Target, small ribosomal subunit protein bS20 from a Poribacteria bacterium: MLRLSARRPEEKFSKGVFVLHRQSAKKHARADKAKRNRNRHRKATLRTVMKQAEIALAEGNVETAQELCRTTTSLLDRAASKGVIKKGTANRQKSRLISKLHALTAEAA

Starting binder, a 114-residue nanobody (VHH): QVQLQESGGGLVQAGGSLRLSCAASGSISSNDPMGWYRQAPGKQREFVAISISKVTYYAGSVKGRFTISRDNAKNTVYLQMNSLEPEDTAVYYCNVIKDLERYWGQGTQVTVSA

This is the structural model for those sequences.
């Protein structure tokens, strides 16, 4: 009754190392996908909050628009810091909101 | 990853009051927007109130009658509903944005009888 797939020295050593490399690569791939999915959802939430800020600005509610712009600015900075969006994109969106808010507050004055 | 549990709904006569509560699992900061939405039968879910940091924003139909408040130490948001009208009848949903993600509760039924 013979041996069959016998354990060879290379198999014992190499297989262990090869299996660990494959598991590590699969683990990194899943983590990378999870991060991309999380960042996609973060962008969507950011767009939703920014839409509410734009609505408040358009309605002329100075006090509410001020706080919503502060909130949106904070979220834009967080998104840039986490790599969810580029810093240039965050800076352009913040500048747009601040300009609209400044125009609104200048008219109310 | 954030679980929300609403409570405080029920049946109330027109002109009455209710206070809704929503407790969030995990840590919620003051910069995490929390709010309330509602959905009446056959209608789309609509915005009711948002608390973002220290500021509140209301739908025009509830402004002056409803008050949103929050207790960040308890990770809880409240909706005080006064002068209730039959058209306020809906399922009320709690919402939070955490780490740039929006989370919903399962809802609590509010029924206002004439």
């Amino acid at each position: 009754m013979l041996r069959l797939s016998a354990r060879r020295p290379e198999e014992k050593f190499s297989k262990g190392v090869f299996v660990l490399h494959r598991q590590s690569a699969k683990k990194h791939a899943r983590a990378d996908k999870a991060k991309r999915n999380r960042n996609r959802h973060r962008k969507a939430t950011l767009r939703t909050v920014m839409k509410q800020a734009e609505i408040a600005l358009a309605e002329g509610n100075v006090e509410t628009a001020q706080e919503l712009c502060r909130t949106t600015t904070s979220l834009l900075d967080r998104a840039a810091s986490k790599g969810v969006i580029k810093k240039g994109t965050a800076n352009r969106q913040k500048s747009r909101l601040i300009s609209k808010l400044h125009a609104l507050t200048a008219e109310a004055a | 990853q954030v679980q929300l549990q609403e409570s405080g709904g029920g049946l109330v006569q027109a002109g009455g009051s209710l206070r809704l509560s929503c407790a969030a699992s995990g840590s919620i900061s003051s910069n995490d927007p929390m709010g309330w939405y509602r959905q009446a039968p056959g209608k789309q879910r609509e915005f009711v109130a948002i608390s973002i940091s220290k500021v509140t924003y209301y739908a025009g139909s509830v402004k002056g009658r409803f008050t949103i408040s929050r207790d960040n130490a308890k990770n809880t948001v409240y909706l005080q509903m006064n002068s209730l009208e039959p058209e306020d009848t809906a399922v009320y949903y709690c919402n939070v944005i955490k780490d740039l993600e929006r989370y919903w509760g399962q809802g609590t039924q509010v029924t206002v009888s004439a």

The site is a helical surface running roughly from target His41 to Lys82. At the start, the binder's CDR3 lies against target His41, Arg42, Thr45, Thr48, Leu75, Ala79 and Lys82, while CDR2 rests on target Thr64, Glu67 and Thr71. Numbering is sequential along each chain, not by an antibody scheme. All structures and binding effects here are computed and would need confirming by experiment. Each mutant is built on, and compared with, the best design so far, called the incumbent.

Logged p.Ile97Ser, at a CDR3 residue that packs against target Thr45. Predicted affinity for the target: worsened. The mutant has no reliable modelled pose, so its contacts cannot be read. Serine is small and polar, and probably cannot replace the nonpolar surface of isoleucine. The starting design remains the incumbent.

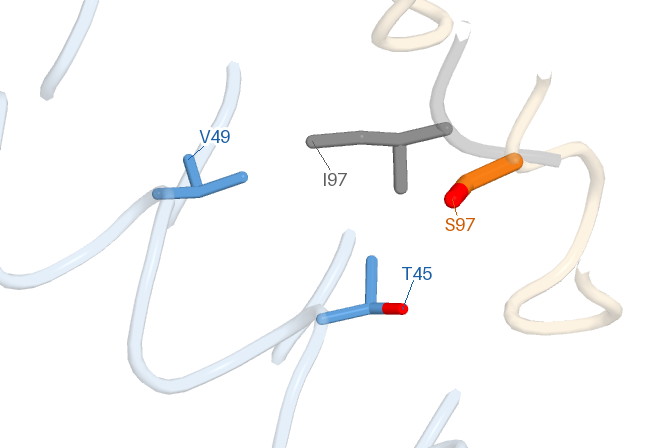
The p.Ile97Ser site with target Thr45 and Val49; in close-ups the old side chain is gray, the new one orange and target residues blue. Dashes in these pictures mark polar contacts in a single prediction; a bond that most other predictions lack is treated as absent in the text.

It is through p.Asn31Pro that the binder is modified next, at a CDR1 residue with no consistent target contact. Predicted affinity holds steady. Proline only grazes target Arg78, apparently too lightly to matter, and Asn31 stays.

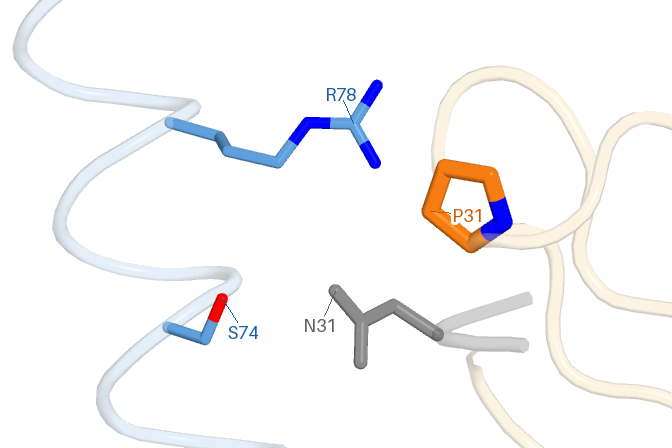
Close-up of p.Asn31Pro with target Ser74 and Arg78.

Entry for p.Ile50Thr, in CDR2, where the isoleucine makes no lasting contact with the target. Predicted verdict: equivalent binder. Threonine brushes target Gln52, and the pose shifts. Binder Tyr57 picks up target Ile55, and binder Asp99 and Glu101 form salt bridges to target Arg78 and Arg42, respectively, but binder Leu100 loses its backbone hydrogen bond to target Thr45. Gains and losses may cancel. Ile50 is retained.

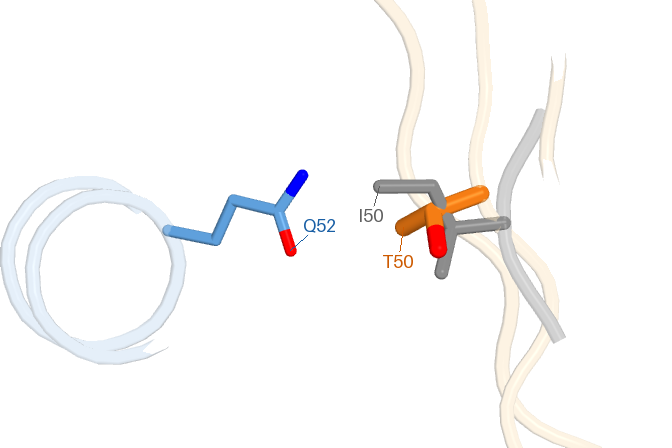
Close-up of p.Ile50Thr with target Gln52.

Logged p.Glu101Asp, shortening a CDR3 side chain that lies against target His41. Predicted affinity: maintained. Aspartate hydrogen-bonds to target Thr45, which also takes a backbone hydrogen bond from this position, and binder Lys63 pairs with target Glu63. These extra polar contacts bring no evident gain, so the incumbent stands.

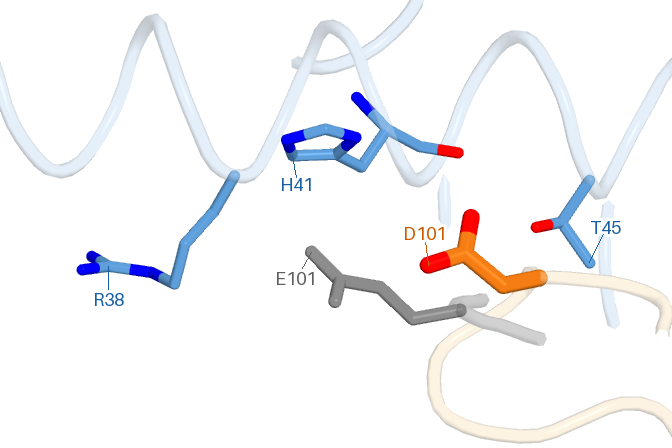
Close-up of p.Glu101Asp with target Arg38, His41 and Thr45.

The binder is modified through p.Arg102Gln, at a CDR3 residue resting on target Thr48. Predicted affinity rises. Glutamine packs against target Thr45 and hydrogen-bonds to Thr48. In CDR2, Val55 gains target Glu63, and Tyr57 gains target Ile55 and Glu59. A shorter, neutral amide plausibly suits the threonines better, and it removes a positive charge near a basic stretch of the target. This mutant becomes the incumbent.

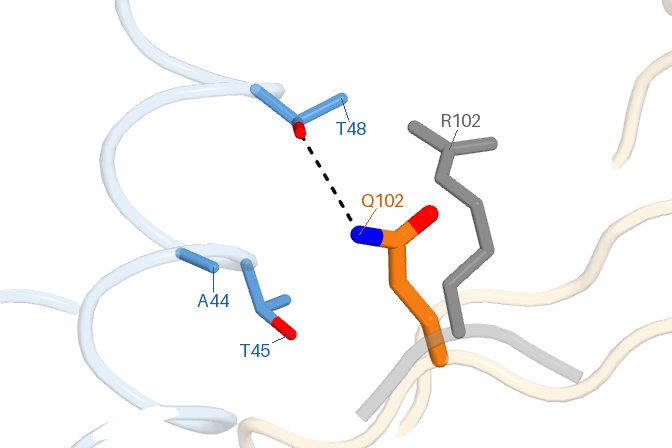
Close-up of p.Arg102Gln with target Ala44, Thr45 and Thr48.

Entry for p.Ser53Arg, where the CDR2 serine only skims target Glu67 and Arg70. Predicted verdict: improved binder. Arginine forms a salt bridge with Glu67 and lies along Arg70. The new ion pair and packing seem to outweigh having two positive charges close together. Arg53 is carried forward alongside Gln102.

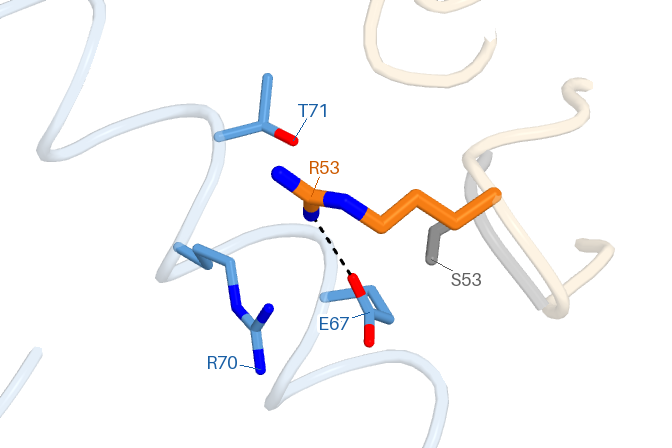
Close-up of p.Ser53Arg with target Glu67, Arg70 and Thr71.

Logged p.Arg53Gln, replacing the arginine that pairs with target Glu67 and packs against target Arg70. Predicted affinity: worsened. Glutamine makes only glancing contact with Glu67, and binder Tyr57 loses its packing against target Glu59. Both neutral residues tried here trail arginine, which suggests that the salt bridge matters. Arg53 stays.

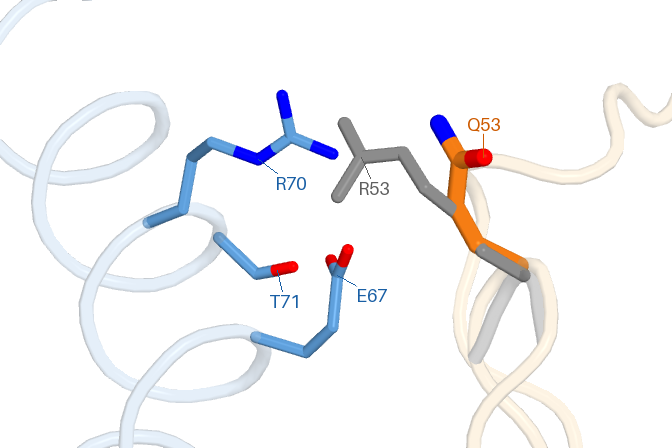
Close-up of p.Arg53Gln with target Glu67, Arg70 and Thr71.

The binder is modified through p.Glu101Asp again, now in an incumbent whose Glu101 forms a salt bridge with target Arg42. Predicted affinity holds steady. Aspartate keeps that bridge, although binder Leu100 slips off target Leu46. Either acid evidently reaches the arginine, and Glu101 is retained.

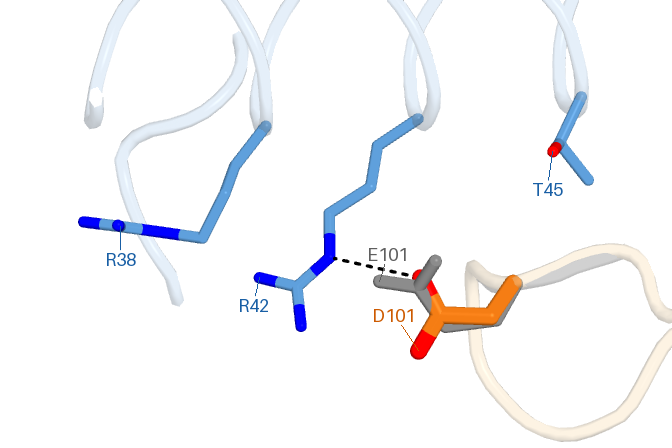
Close-up of p.Glu101Asp with target Arg38, Arg42 and Thr45.

Entry for p.Gln102Glu, which puts a charge on the side chain packed against target Thr45. Predicted verdict: severely impaired binder. Glutamate hardly reaches Thr45, and the backbone hydrogen bond from binder Leu100 to that threonine disappears. Although shaped like glutamine, glutamate lacks its side-chain hydrogen-bond donor and is costlier to strip of water. With arginine also behind glutamine, this position appears to prefer a neutral residue. Gln102 stays.

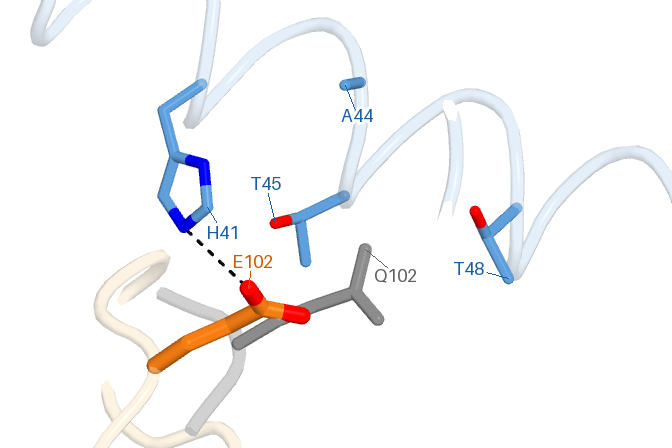
Close-up of p.Gln102Glu with target His41, Ala44, Thr45 and Thr48.

Logged p.Leu100Ser. This CDR3 leucine nestles among target Arg42, Leu46, Leu75, Arg78, Ala79 and Lys82, and its backbone hydrogen-bonds to target Thr45. Predicted affinity: greatly worsened. The mutant settles into no dependable pose. Serine would presumably leave empty a pocket lined by nonpolar residues and the aliphatic stems of basic ones. The incumbent keeps Leu100.

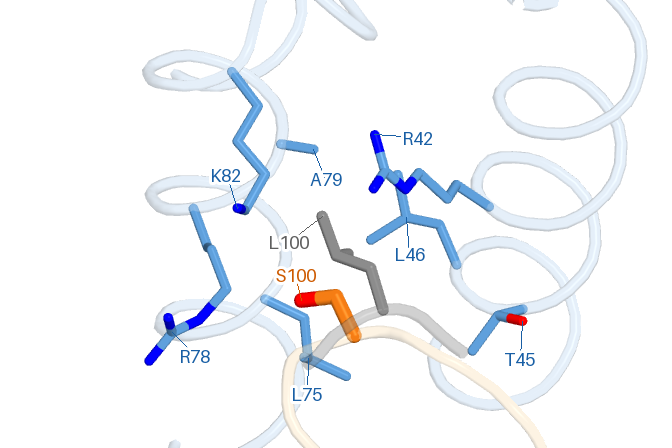
Close-up of p.Leu100Ser, laid onto the incumbent's pose, with target Arg42, Thr45, Leu46, Leu75, Arg78, Ala79 and Lys82.

It is through p.Pro33Leu that CDR1 is modified, where the proline sits against target Thr71. Predicted affinity rises. Leucine itself only brushes target Val49 and Leu68, so its own contacts explain little. Elsewhere, binder Ile50 gains target Leu68, binder Ile97 gains target Thr48, and binder Tyr57 trades packing on target Glu59 for Asn61. The benefit may come from the surrounding residues settling more closely. Leu33 joins the incumbent.

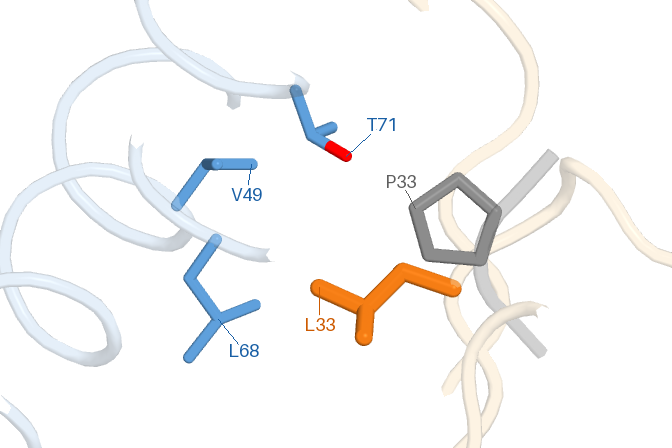
Close-up of p.Pro33Leu with target Val49, Leu68 and Thr71.

Entry for p.Tyr57Ile. The CDR2 tyrosine covers target Ile55, Ala56, Asn61 and Thr64 and hydrogen-bonds to target Glu59. Predicted verdict: equivalent binder. Isoleucine packs against target Ala56, Thr64 and Leu68. Binder Phe47 moves from target Gln52 to Ile55, binder Leu33 gains target Val49, and binder Lys63 pairs with target Glu59. However, binder Ile50 loses target Leu68 and binder Arg53 loses target Arg70. The exchange looks even, suggesting that the ring and hydroxyl are replaceable. The incumbent is unchanged.

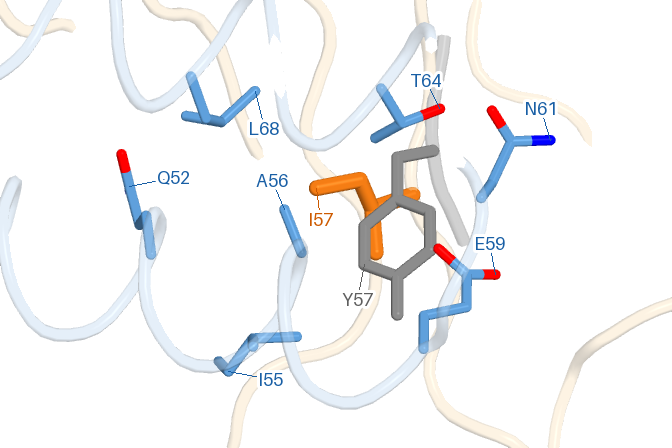
Close-up of p.Tyr57Ile with target Gln52, Ile55, Ala56, Glu59, Asn61, Thr64 and Leu68.

Logged p.Leu100Gln, at the leucine enclosed by target Arg42, Leu46, Leu75, Arg78, Ala79 and Lys82. Predicted affinity: greatly worsened. Glutamine keeps the backbone bond to target Thr45 and adds a hydrogen bond to the backbone of Ala79, but no longer packs against Arg42, Leu46 or Ala79. Binder Asp99 loses its packing and salt bridge with target Arg78, and binder Arg53 leaves target Arg70. Taken with serine, this implies that the pocket needs nonpolar bulk, for which a hydrogen bond is no substitute. Leu100 stays.

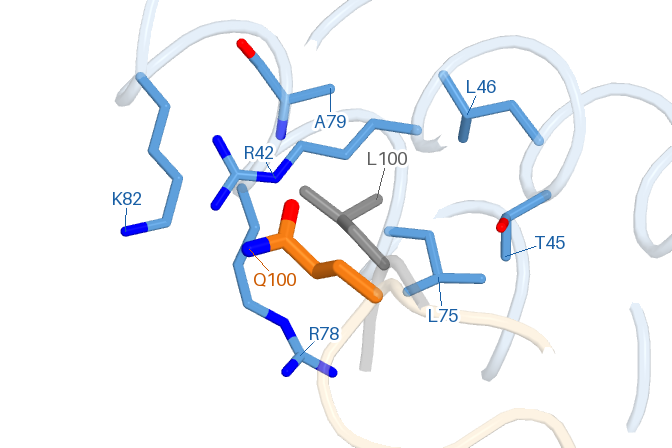
Close-up of p.Leu100Gln with target Arg42, Thr45, Leu46, Leu75, Arg78, Ala79 and Lys82.

The binder is modified through p.Glu101Arg, reversing the charge that pairs with target Arg42. Predicted affinity holds steady. The salt bridge is gone, and the new arginine only grazes target Thr45. That bridge apparently contributes little, perhaps because it is exposed to water. Glu101 is retained.

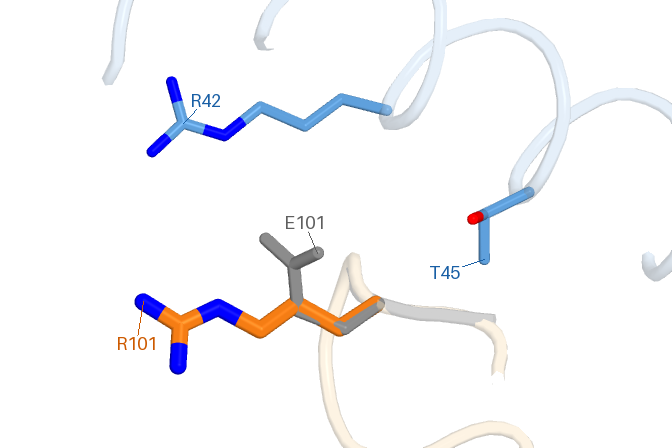
Close-up of p.Glu101Arg with target Arg42 and Thr45.

Entry for p.Tyr57Leu, at the tyrosine that spans target Ile55, Ala56, Asn61 and Thr64 and hydrogen-bonds to Glu59. Predicted verdict: improved binder. Leucine packs against target Gln52, Ile55, Ala56 and Thr64, and binder Thr56 gains a backbone hydrogen bond to Thr64. As with isoleucine, binder Phe47 shifts from target Gln52 to Ile55, binder Lys63 pairs with target Glu59, and binder Arg53 leaves target Arg70. Here Arg53 also loses a hydrogen bond to target Thr71. Since isoleucine brings no gain, shape is the likely difference: leucine branches farther from the backbone and may seat CDR2 better. This mutant becomes the incumbent.

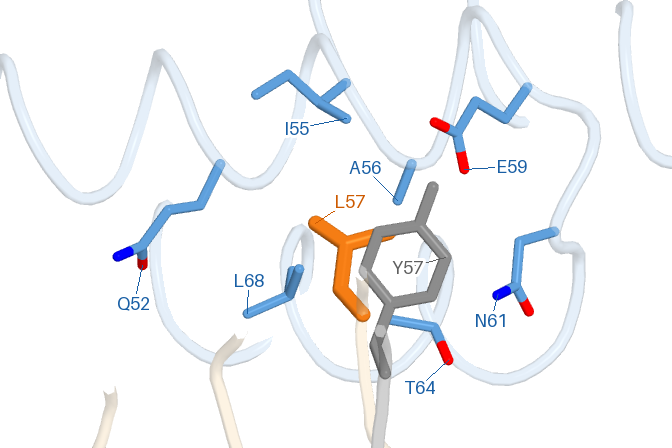
Close-up of p.Tyr57Leu with target Gln52, Ile55, Ala56, Glu59, Asn61, Thr64 and Leu68.

Logged p.Ile50Leu, where the isoleucine now lies against target Gln52 and Leu68. Predicted affinity: maintained. Leucine touches the same residues, so this spot seems indifferent to branching. Ile50 stays.

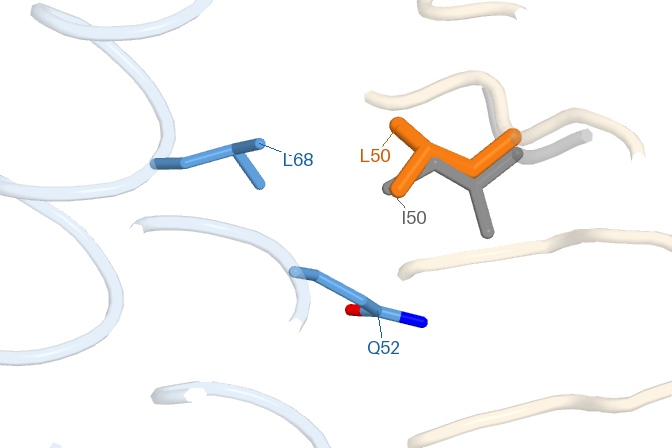
Close-up of p.Ile50Leu with target Gln52 and Leu68.

The best design overall is p.Pro33Leu + p.Ser53Arg + p.Tyr57Leu + p.Arg102Gln. It has a confidently modelled interface and is predicted to bind far better than the starting nanobody.

Final sequence: QVQLQESGGGLVQAGGSLRLSCAASGSISSNDLMGWYRQAPGKQREFVAISIRKVTLYAGSVKGRFTISRDNAKNTVYLQMNSLEPEDTAVYYCNVIKDLEQYWGQGTQVTVSA

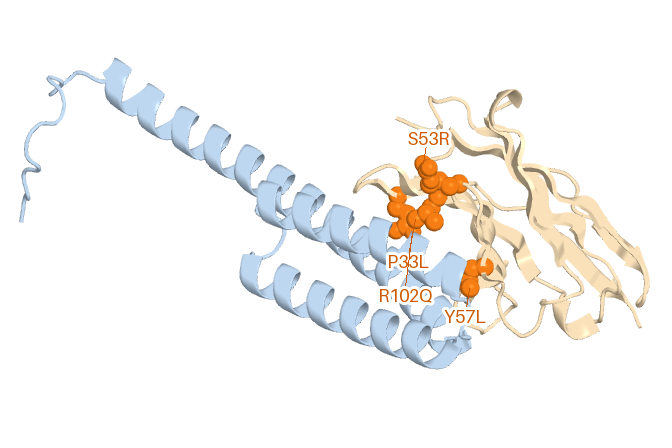
The whole final complex, with the target pale blue, the binder pale orange and side chains that differ from the start as orange spheres.

Against this target, the predictions favor a nonpolar anchor in CDR3: binder Leu100 in the pocket around target Leu46, Leu75 and Ala79, its backbone bonded to target Thr45, supported by binder Ile97 over target Thr45, Thr48 and Val49. Beside them, they favor neutral glutamine at binder position 102, hydrogen-bonded to target Thr48. In CDR2, they favor arginine at 53 to pair with target Glu67, and leucine at 57 against target Gln52, Ile55, Ala56 and Thr64. Leucine at CDR1 position 33 also helps, probably indirectly. Binder positions 31, 50 and 101 tolerate the substitutions tried, even charge reversal at 101. The predictions argue against serine at 97, polar residues at 100, neutral replacements for Arg53, and charge at 102, especially glutamate.